Changes to a minibinder for a Nitrosopumilus UspA domain protein

The target is a UspA domain protein from Nitrosopumilus. Its site comprises the C-terminal strand, the loop leading into it, adjacent helices and the N-terminus. All structures and changes in binding are computed, and none is confirmed by experiment.

Target sequence: MITRKIKKIVIPYDGSIYSKHAFDMALNLAQKYNSKLILLTCIEKINGSWYGKEFSHLYQKDVKNYREKILKETSKLELISKKKKISTTTKIFVTDSIVEQILSFTKSTKADMIVMGSHGRSGIDKLILGSIANGVVQRSKIPVLVVR

Starting design, 94 residues: KKKKRKRFKAEFKAGGVDFELILYGYDDDDDDDVVNFVLIVDDGSSPIDFLAKLIAYLLDFVEVFPDEAPGFDVPDGDDDDDDEALKEFLKKFS

Predicted complex (target, then binder):
């Protein structure tokens, strides 16, 4: 029995219940494989030269608040991982495309698997998969575990 | 400009958990050896040992997929035979 191939797992994390469930699953798997985990948060950049100054200010405030929330949450998740002797780190990017950033990051870090929620924080309840999960599933060249 | 194409899709239940498995390959295939999978599970999956073994098996499977993988040849795809072949394959993990 050989389980040596899963050394690094990337977990897209956006603070939604779906991404929290994905982390729980990934941590359970990592304990079986002795994998390292990377919590990956991608924040979509808005280029709005046609938006007013007040909108840009509100957008920047929303990004700051979201980043702070993510850091607080992922610090707790890292502590949970540490108690189970699993190395977990957090990476946060601002990007033009969340799907592209996930795919680029998994390639540059040589990740072995992606574990992600079926939906993000926008929560499109009518779809089986949200647009980010669907984009990753369609294009990933490494295994994807989707947690519903 | 290769396209990722589904080669096999199945829905199954094991250990009280619903799974969806999708295997991918490329259509115009200079790269028949490049196969990937997507596994979709419900949250609260109880049998982590089964899931871990299934994932490890699927990783080994994609390394040998082109000529030797049991039960993953796609027939004409018009009936429940695909589901039964996958179920036979997965019996060793139940």
């Amino acid at each position: 029995m050989i389980t040596r191939k899963i050394k690094k797992i990337v977990i897209p994390y956006d603070g939604s219940i779906y991404s929290k469930h994905a982390f729980d699953m990934a941590l359970n798997l990592a304990q079986k494989y002795n994998s390292k985990l990377i919590l990956l948060t991608c924040i979509e950049k808005i280029n709005g030269s046609w938006y007013g100054k007040e909108f840009s200010h509100l957008y920047q405030k929303d990004v700051k608040n979201y980043r702070e929330k993510i850091l607080k949450e992922t610090s707790k998740l890292e502590l949970i991982s540490k108690k189970k002797k699993i190395s977990t780190t957090t990476k946060i990017f601002v990007t033009d495309s969340i799907v592209e950033q996930i795919l680029s990051f998994t390639k540059s870090t040589k990740a072995d698997m992606i574990v992600m929620g079926s939906h993000g924080r926008s929560g499109i309840d009518k779809l089986i998969l949200g647009s980010i999960a669907n984009g990753v599933v369609q294009r990933s060249k490494i295994p994807v575990l989707v947690v519903r | 400009k290769k396209k990722k194409r589904k080669r096999f899709k199945a829905e199954f239940k094991a250990g009280g958990v619903d799974f969806e498995l999708i295997l991918y390959g490329y259509d115009d295939d200079d790269d028949d050896d490049v196969v990937n999978f997507v596994l979709i599970v419900d949250d609260g999956s109880s049998p982590i040992d089964f899931l871990a073994k299934l994932i490890a098996y699927l990783l080994d499977f994609v390394e040998v997929f082109p000529d030797e993988a049991p039960g993953f040849d796609v027939p004409d795809g018009d009936d429940d035979d695909d589901d039964e072949a996958l179920k036979e394959f997965l019996k060793k993990f139940s």

The binder's third strand pairs with target V144 to R148, while its first helix lies against target M25, N28, L29, K32 and Y33.

Trial 1. For N to S at position 36 with L to I at position 51, the predicted change in binding is negligible. Binder N36, on the third strand, hydrogen-bonds to the backbone of target S140 and I142, whereas the shorter serine only rests against I142. Isoleucine in the first helix keeps target M25 but loses L29. The starting design remains the best so far.

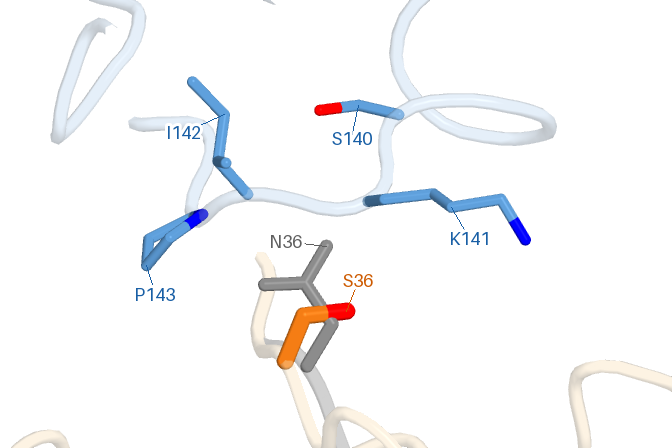
N to S at position 36 near target S140 to P143, with the old side chain gray, the new one orange and target residues blue. Each close-up shows one of several predicted models, with close polar atoms joined by dashes; the description keeps to bonds found in a majority of the models.

Trial 2. Following N to V at position 36, E to K at position 68 and F to L at position 93, the complex shows improved predicted binding. Valine, well suited to strands, trades the asparagine's hydrogen bonds for packing against target K141 and I142. Binder K4 and Y24 gain contacts with target R139 and V137, respectively. Helical positions 68 and 93 make no stable contact, so valine is the plausible cause, although it is not tested alone. All three changes are carried forward.

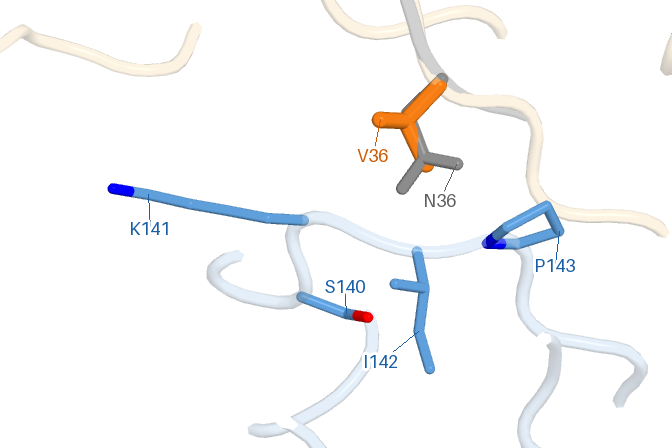
N to V at position 36, with target S140 to P143.

Trial 3. R to Q at position 7, A to E at position 56 and P to V at position 66 are computed to be neutral against the best design so far. In the first helix, alanine 56 only grazes the target, while the longer glutamate reaches target I2 and Y33 without forming a salt bridge. Positions 7 and 66 have no lasting contact, and binder K4 loses two. Nothing is retained.

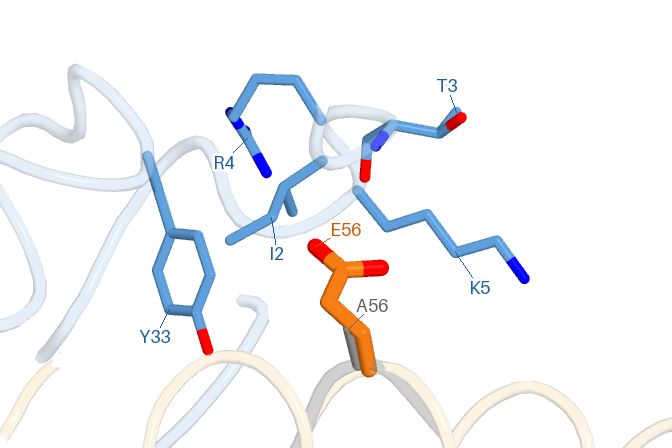
A to E at position 56, with target I2 to K5 and Y33.

Trial 4. The model indicates that F to M at position 37, V to L at position 38 and I to W at position 48 greatly weaken the interface. Both new strand residues only skim the target, and position 37 loses its backbone bond to target V144. The helical tryptophan leaves target N28 and L29 for H21, D24, M25 and V147. The binder shifts, perhaps to accommodate the large ring, and the changes are discarded.

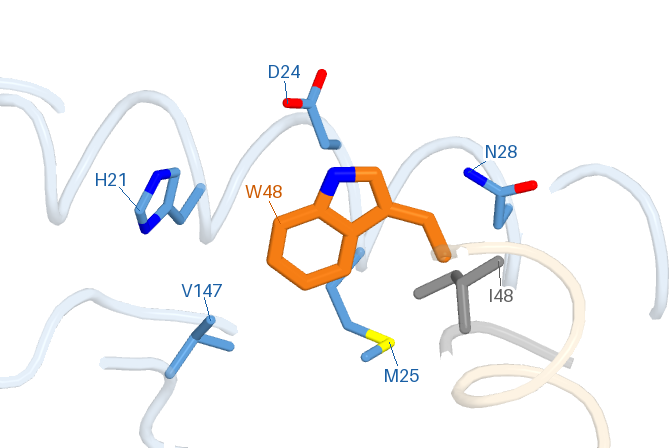
I to W at position 48, with the old binder overlaid on the new pose, near target H21, D24, M25, N28 and V147.

Trial 5. G to P at position 44 and A to V at position 52 are expected to make the binder neither tighter nor looser. The loop proline meets target H21 as binder D43 loses it, possibly an even exchange. Valine in the helix preserves alanine's contacts with target K32 and Y33, suggesting room for a little more bulk. Neither change is kept.

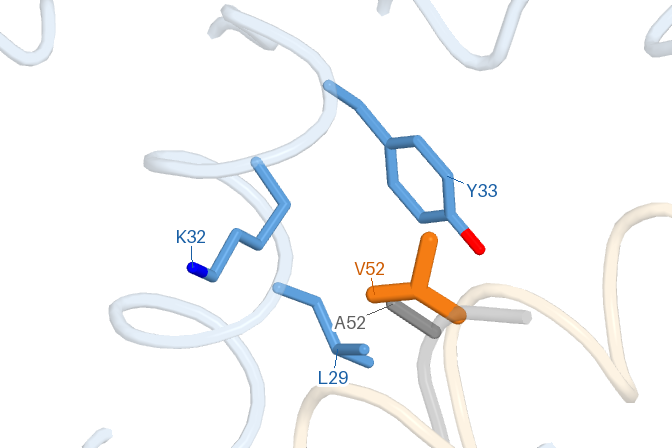
A to V at position 52, with target L29, K32 and Y33.

Trial 6. With R to Q at position 7 and A to E at position 56 in place, the target is predicted to be engaged as well as by the best design so far. Glutamate now lies against target T3 and Y33, while glutamine on the first strand again finds no steady partner. The outcome matches trial 3, so the change at position 66 appears to matter little. The pair is set aside.

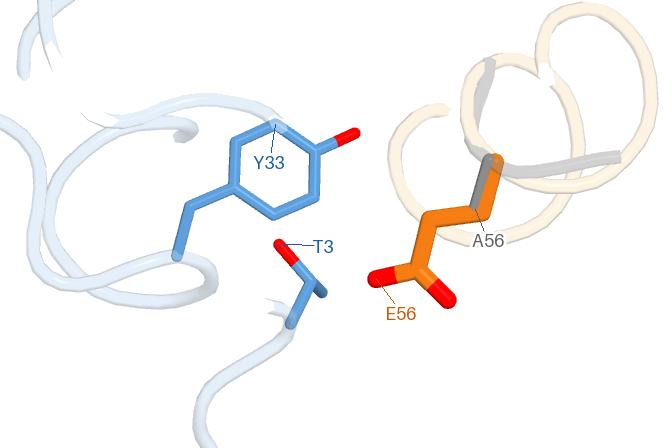
A to E at position 56, with target T3 and Y33.

Trial 7. For R to Q at position 7 with Y to E at position 26, the predicted change in binding is again minimal. Binder Y26, on the second strand, bonds to the target S140 backbone and packs against K141, which glutamate scarcely reaches. Binder K4 also loses contacts, but binder R5 forms backbone-directed bonds to target Q138 and S140 that may compensate. Neither change is adopted.

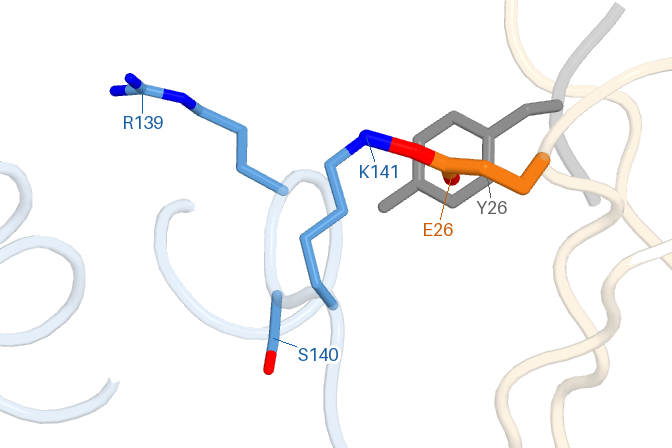
Y to E at position 26, with target R139, S140 and K141.

Trial 8. Following K to M at position 4, I to L at position 48 and L to M at position 59, the complex shows impaired predicted binding. Binder K4, in a loop, hydrogen-bonds to the backbone of target V137 and S140. Methionine lacks the amino group and only touches Q138. The two helix changes keep broadly similar packing, so the lost bonds are a likely cause. The variant is dropped.

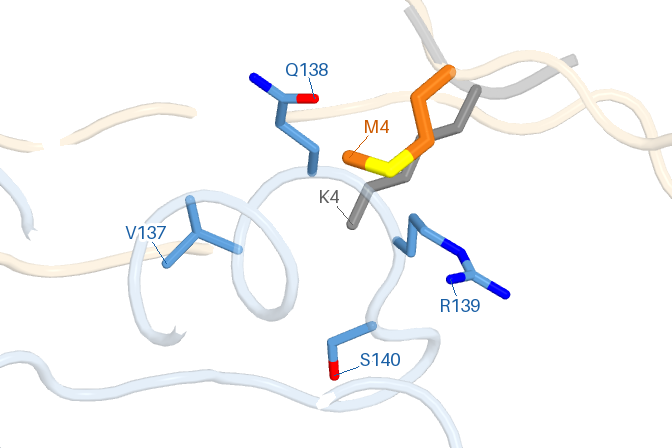
K to M at position 4, with target V137 to S140.

Trial 9. V to F at position 38 and I to K at position 48 are computed to be strongly unfavorable against the best design so far. Phenylalanine meets the same target residues as valine, V137 and V144, but may crowd them, since binder Y24 loses V137. Lysine gives up target L29 and puts a charge near nonpolar M25. Either change could be responsible, and neither is kept.

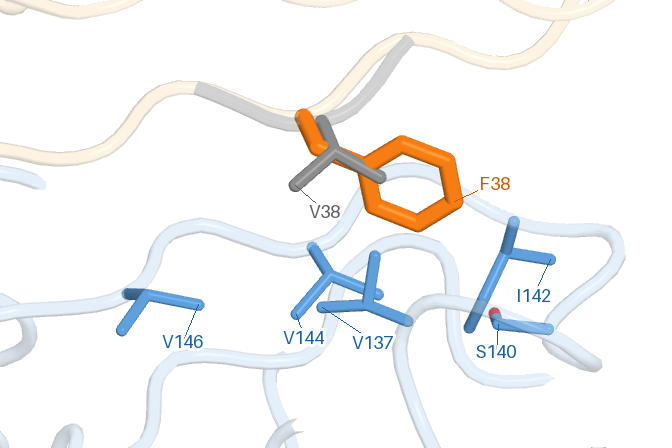
V to F at position 38, with target V137, S140, I142, V144 and V146.

Trial 10. The model indicates that K to A at position 4, Y to R at position 26 and F to Y at position 37 weaken the interface. Alanine forfeits all the lysine's contacts. Arginine keeps the bond to target S140 but moves from K141 to R139, both of like charge, while tyrosine reproduces phenylalanine's contacts. As in trial 8, removing the lysine may be costly. The changes are rejected.

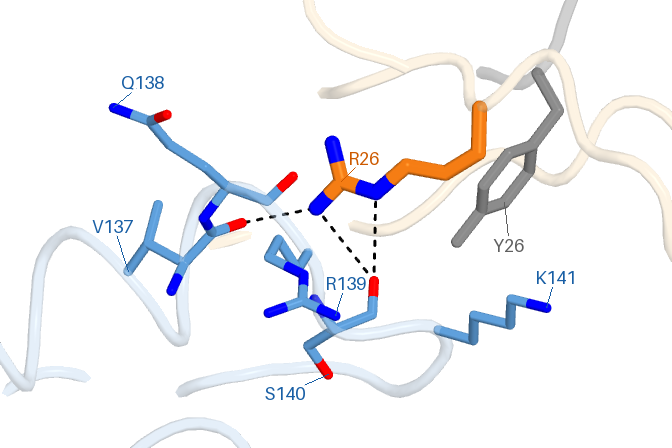
Y to R at position 26, with target V137 to K141.

Trial 11. Y to R at position 26, F to T at position 37 and A to S at position 52 are expected to make a much looser binder. Arginine holds no stable contact. Threonine preserves strand pairing but loses the ring's packing on target P143, and polar serine no longer packs against target K32 and Y33. These combined losses plausibly explain the outcome, and nothing is carried forward.

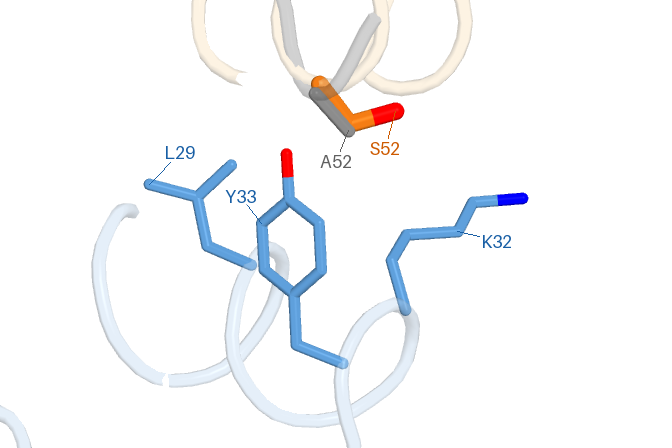
A to S at position 52, with target L29, K32 and Y33.

Trial 12. With R to Q at position 7 and Y to N at position 24 in place, the target is predicted to be engaged better than by the best design so far. On the second strand, asparagine replaces tyrosine's packing on target V137 with a hydrogen bond to its backbone. Glutamine now bonds to target Q138, and binder Y26 reaches that residue's backbone, although binder K4 loses contacts. Glutamine accompanies no gain in trials 3, 6 and 7, so the smaller asparagine may enable this network. Both changes are carried forward.

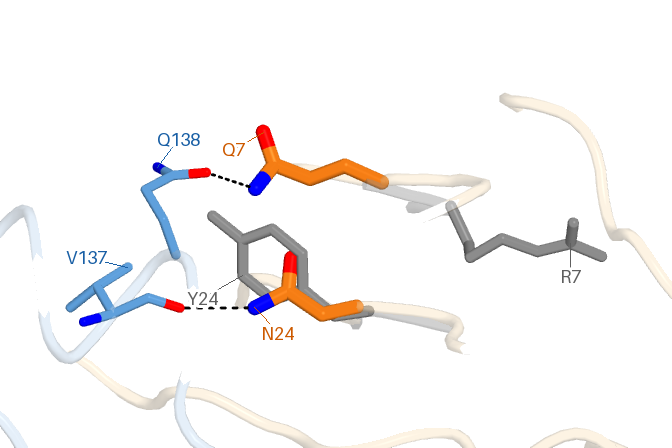
Y to N at position 24 and R to Q at position 7, with target V137 and Q138.

Trial 13. For L to Q at position 39, I to M at position 48 and A to L at position 52, the predicted change in binding is a large decrease. No reliable placement emerges, so the new contacts are unknown. Glutamine puts a polar group where leucine packs on target L145, and the larger residue at position 52 may crowd target K32 and Y33. The variant is discarded.

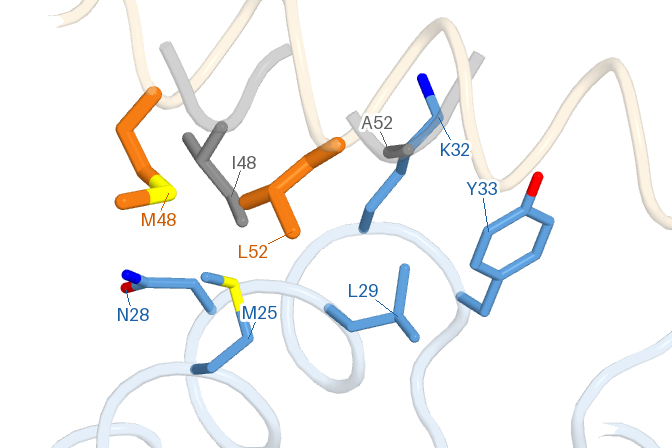
A to L at position 52 and I to M at position 48, with target M25, N28, L29, K32 and Y33.

Trial 14. Following L to K at position 39 and V to T at position 41, the complex shows severely impaired predicted binding, again without a dependable pose. The original residues pair with the backbone of target V144, V146 and R148. Charged and polar replacements probably suit the nonpolar surface beside this strand poorly, and neither is kept.

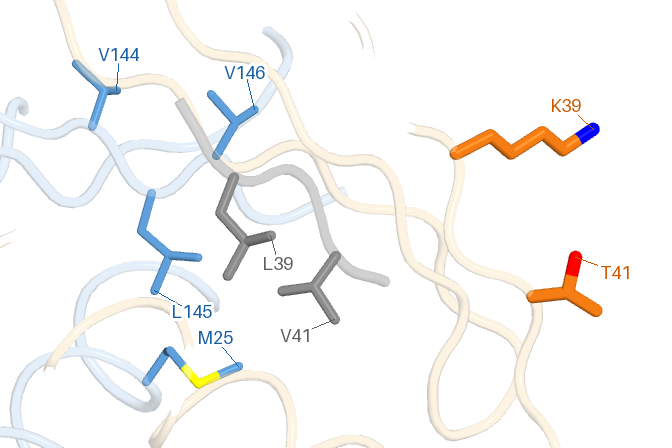
L to K at position 39 and V to T at position 41, overlaid on the earlier design's pose, with target M25 and V144 to V146.

Trial 15. F to M at position 37, V to A at position 38 and D to S at position 42 are computed to be unfavorable against the best design so far. Methionine keeps the strand pairing but loses target P143, alanine loses V144, and uncharged serine gives up the salt bridge to R148. New packing elsewhere apparently fails to compensate, and the changes are dropped.

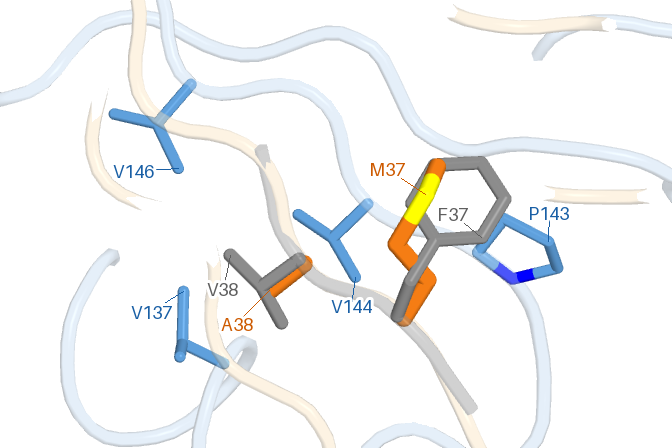
F to M at position 37 and V to A at position 38, with target V137, P143, V144 and V146.

The best design overall comes from trial 12. It carries Q7, N24, V36, K68 and L93, and has a confidently modelled interface with better predicted binding than the start.

Final design: KKKKRKQFKAEFKAGGVDFELILNGYDDDDDDDVVVFVLIVDDGSSPIDFLAKLIAYLLDFVEVFPDKAPGFDVPDGDDDDDDEALKEFLKKLS

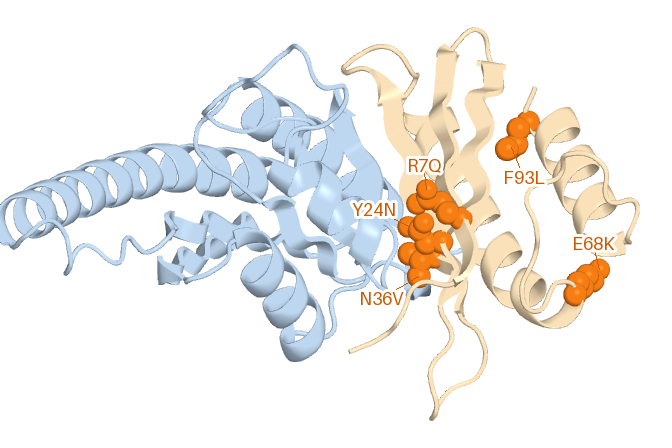
The final complex, with the target pale blue, the binder pale orange and side chains that differ from the start as orange spheres.

The predictions favor a binder that pairs with the target's last strand through nonpolar side chains: aromatic F37 against target P143, compact V38 against V137 and V144, and L39 and V41 alongside L145 and V146. Binder V36 suits the preceding loop, and acidic D42 complements target R148. Near target V137 to S140, they favor hydrogen-bonding side chains at binder positions 4, 7, 24 and 26. On the helix, they favor I48 against target L29 and alanine or valine at position 52.

Although no change is tested alone, the predictions caution against polar residues at binder positions 39 and 41, resizing V38, replacing I48, removing the ring at 37 or the lysine at 4, arginine at 26, and serine or leucine at 52.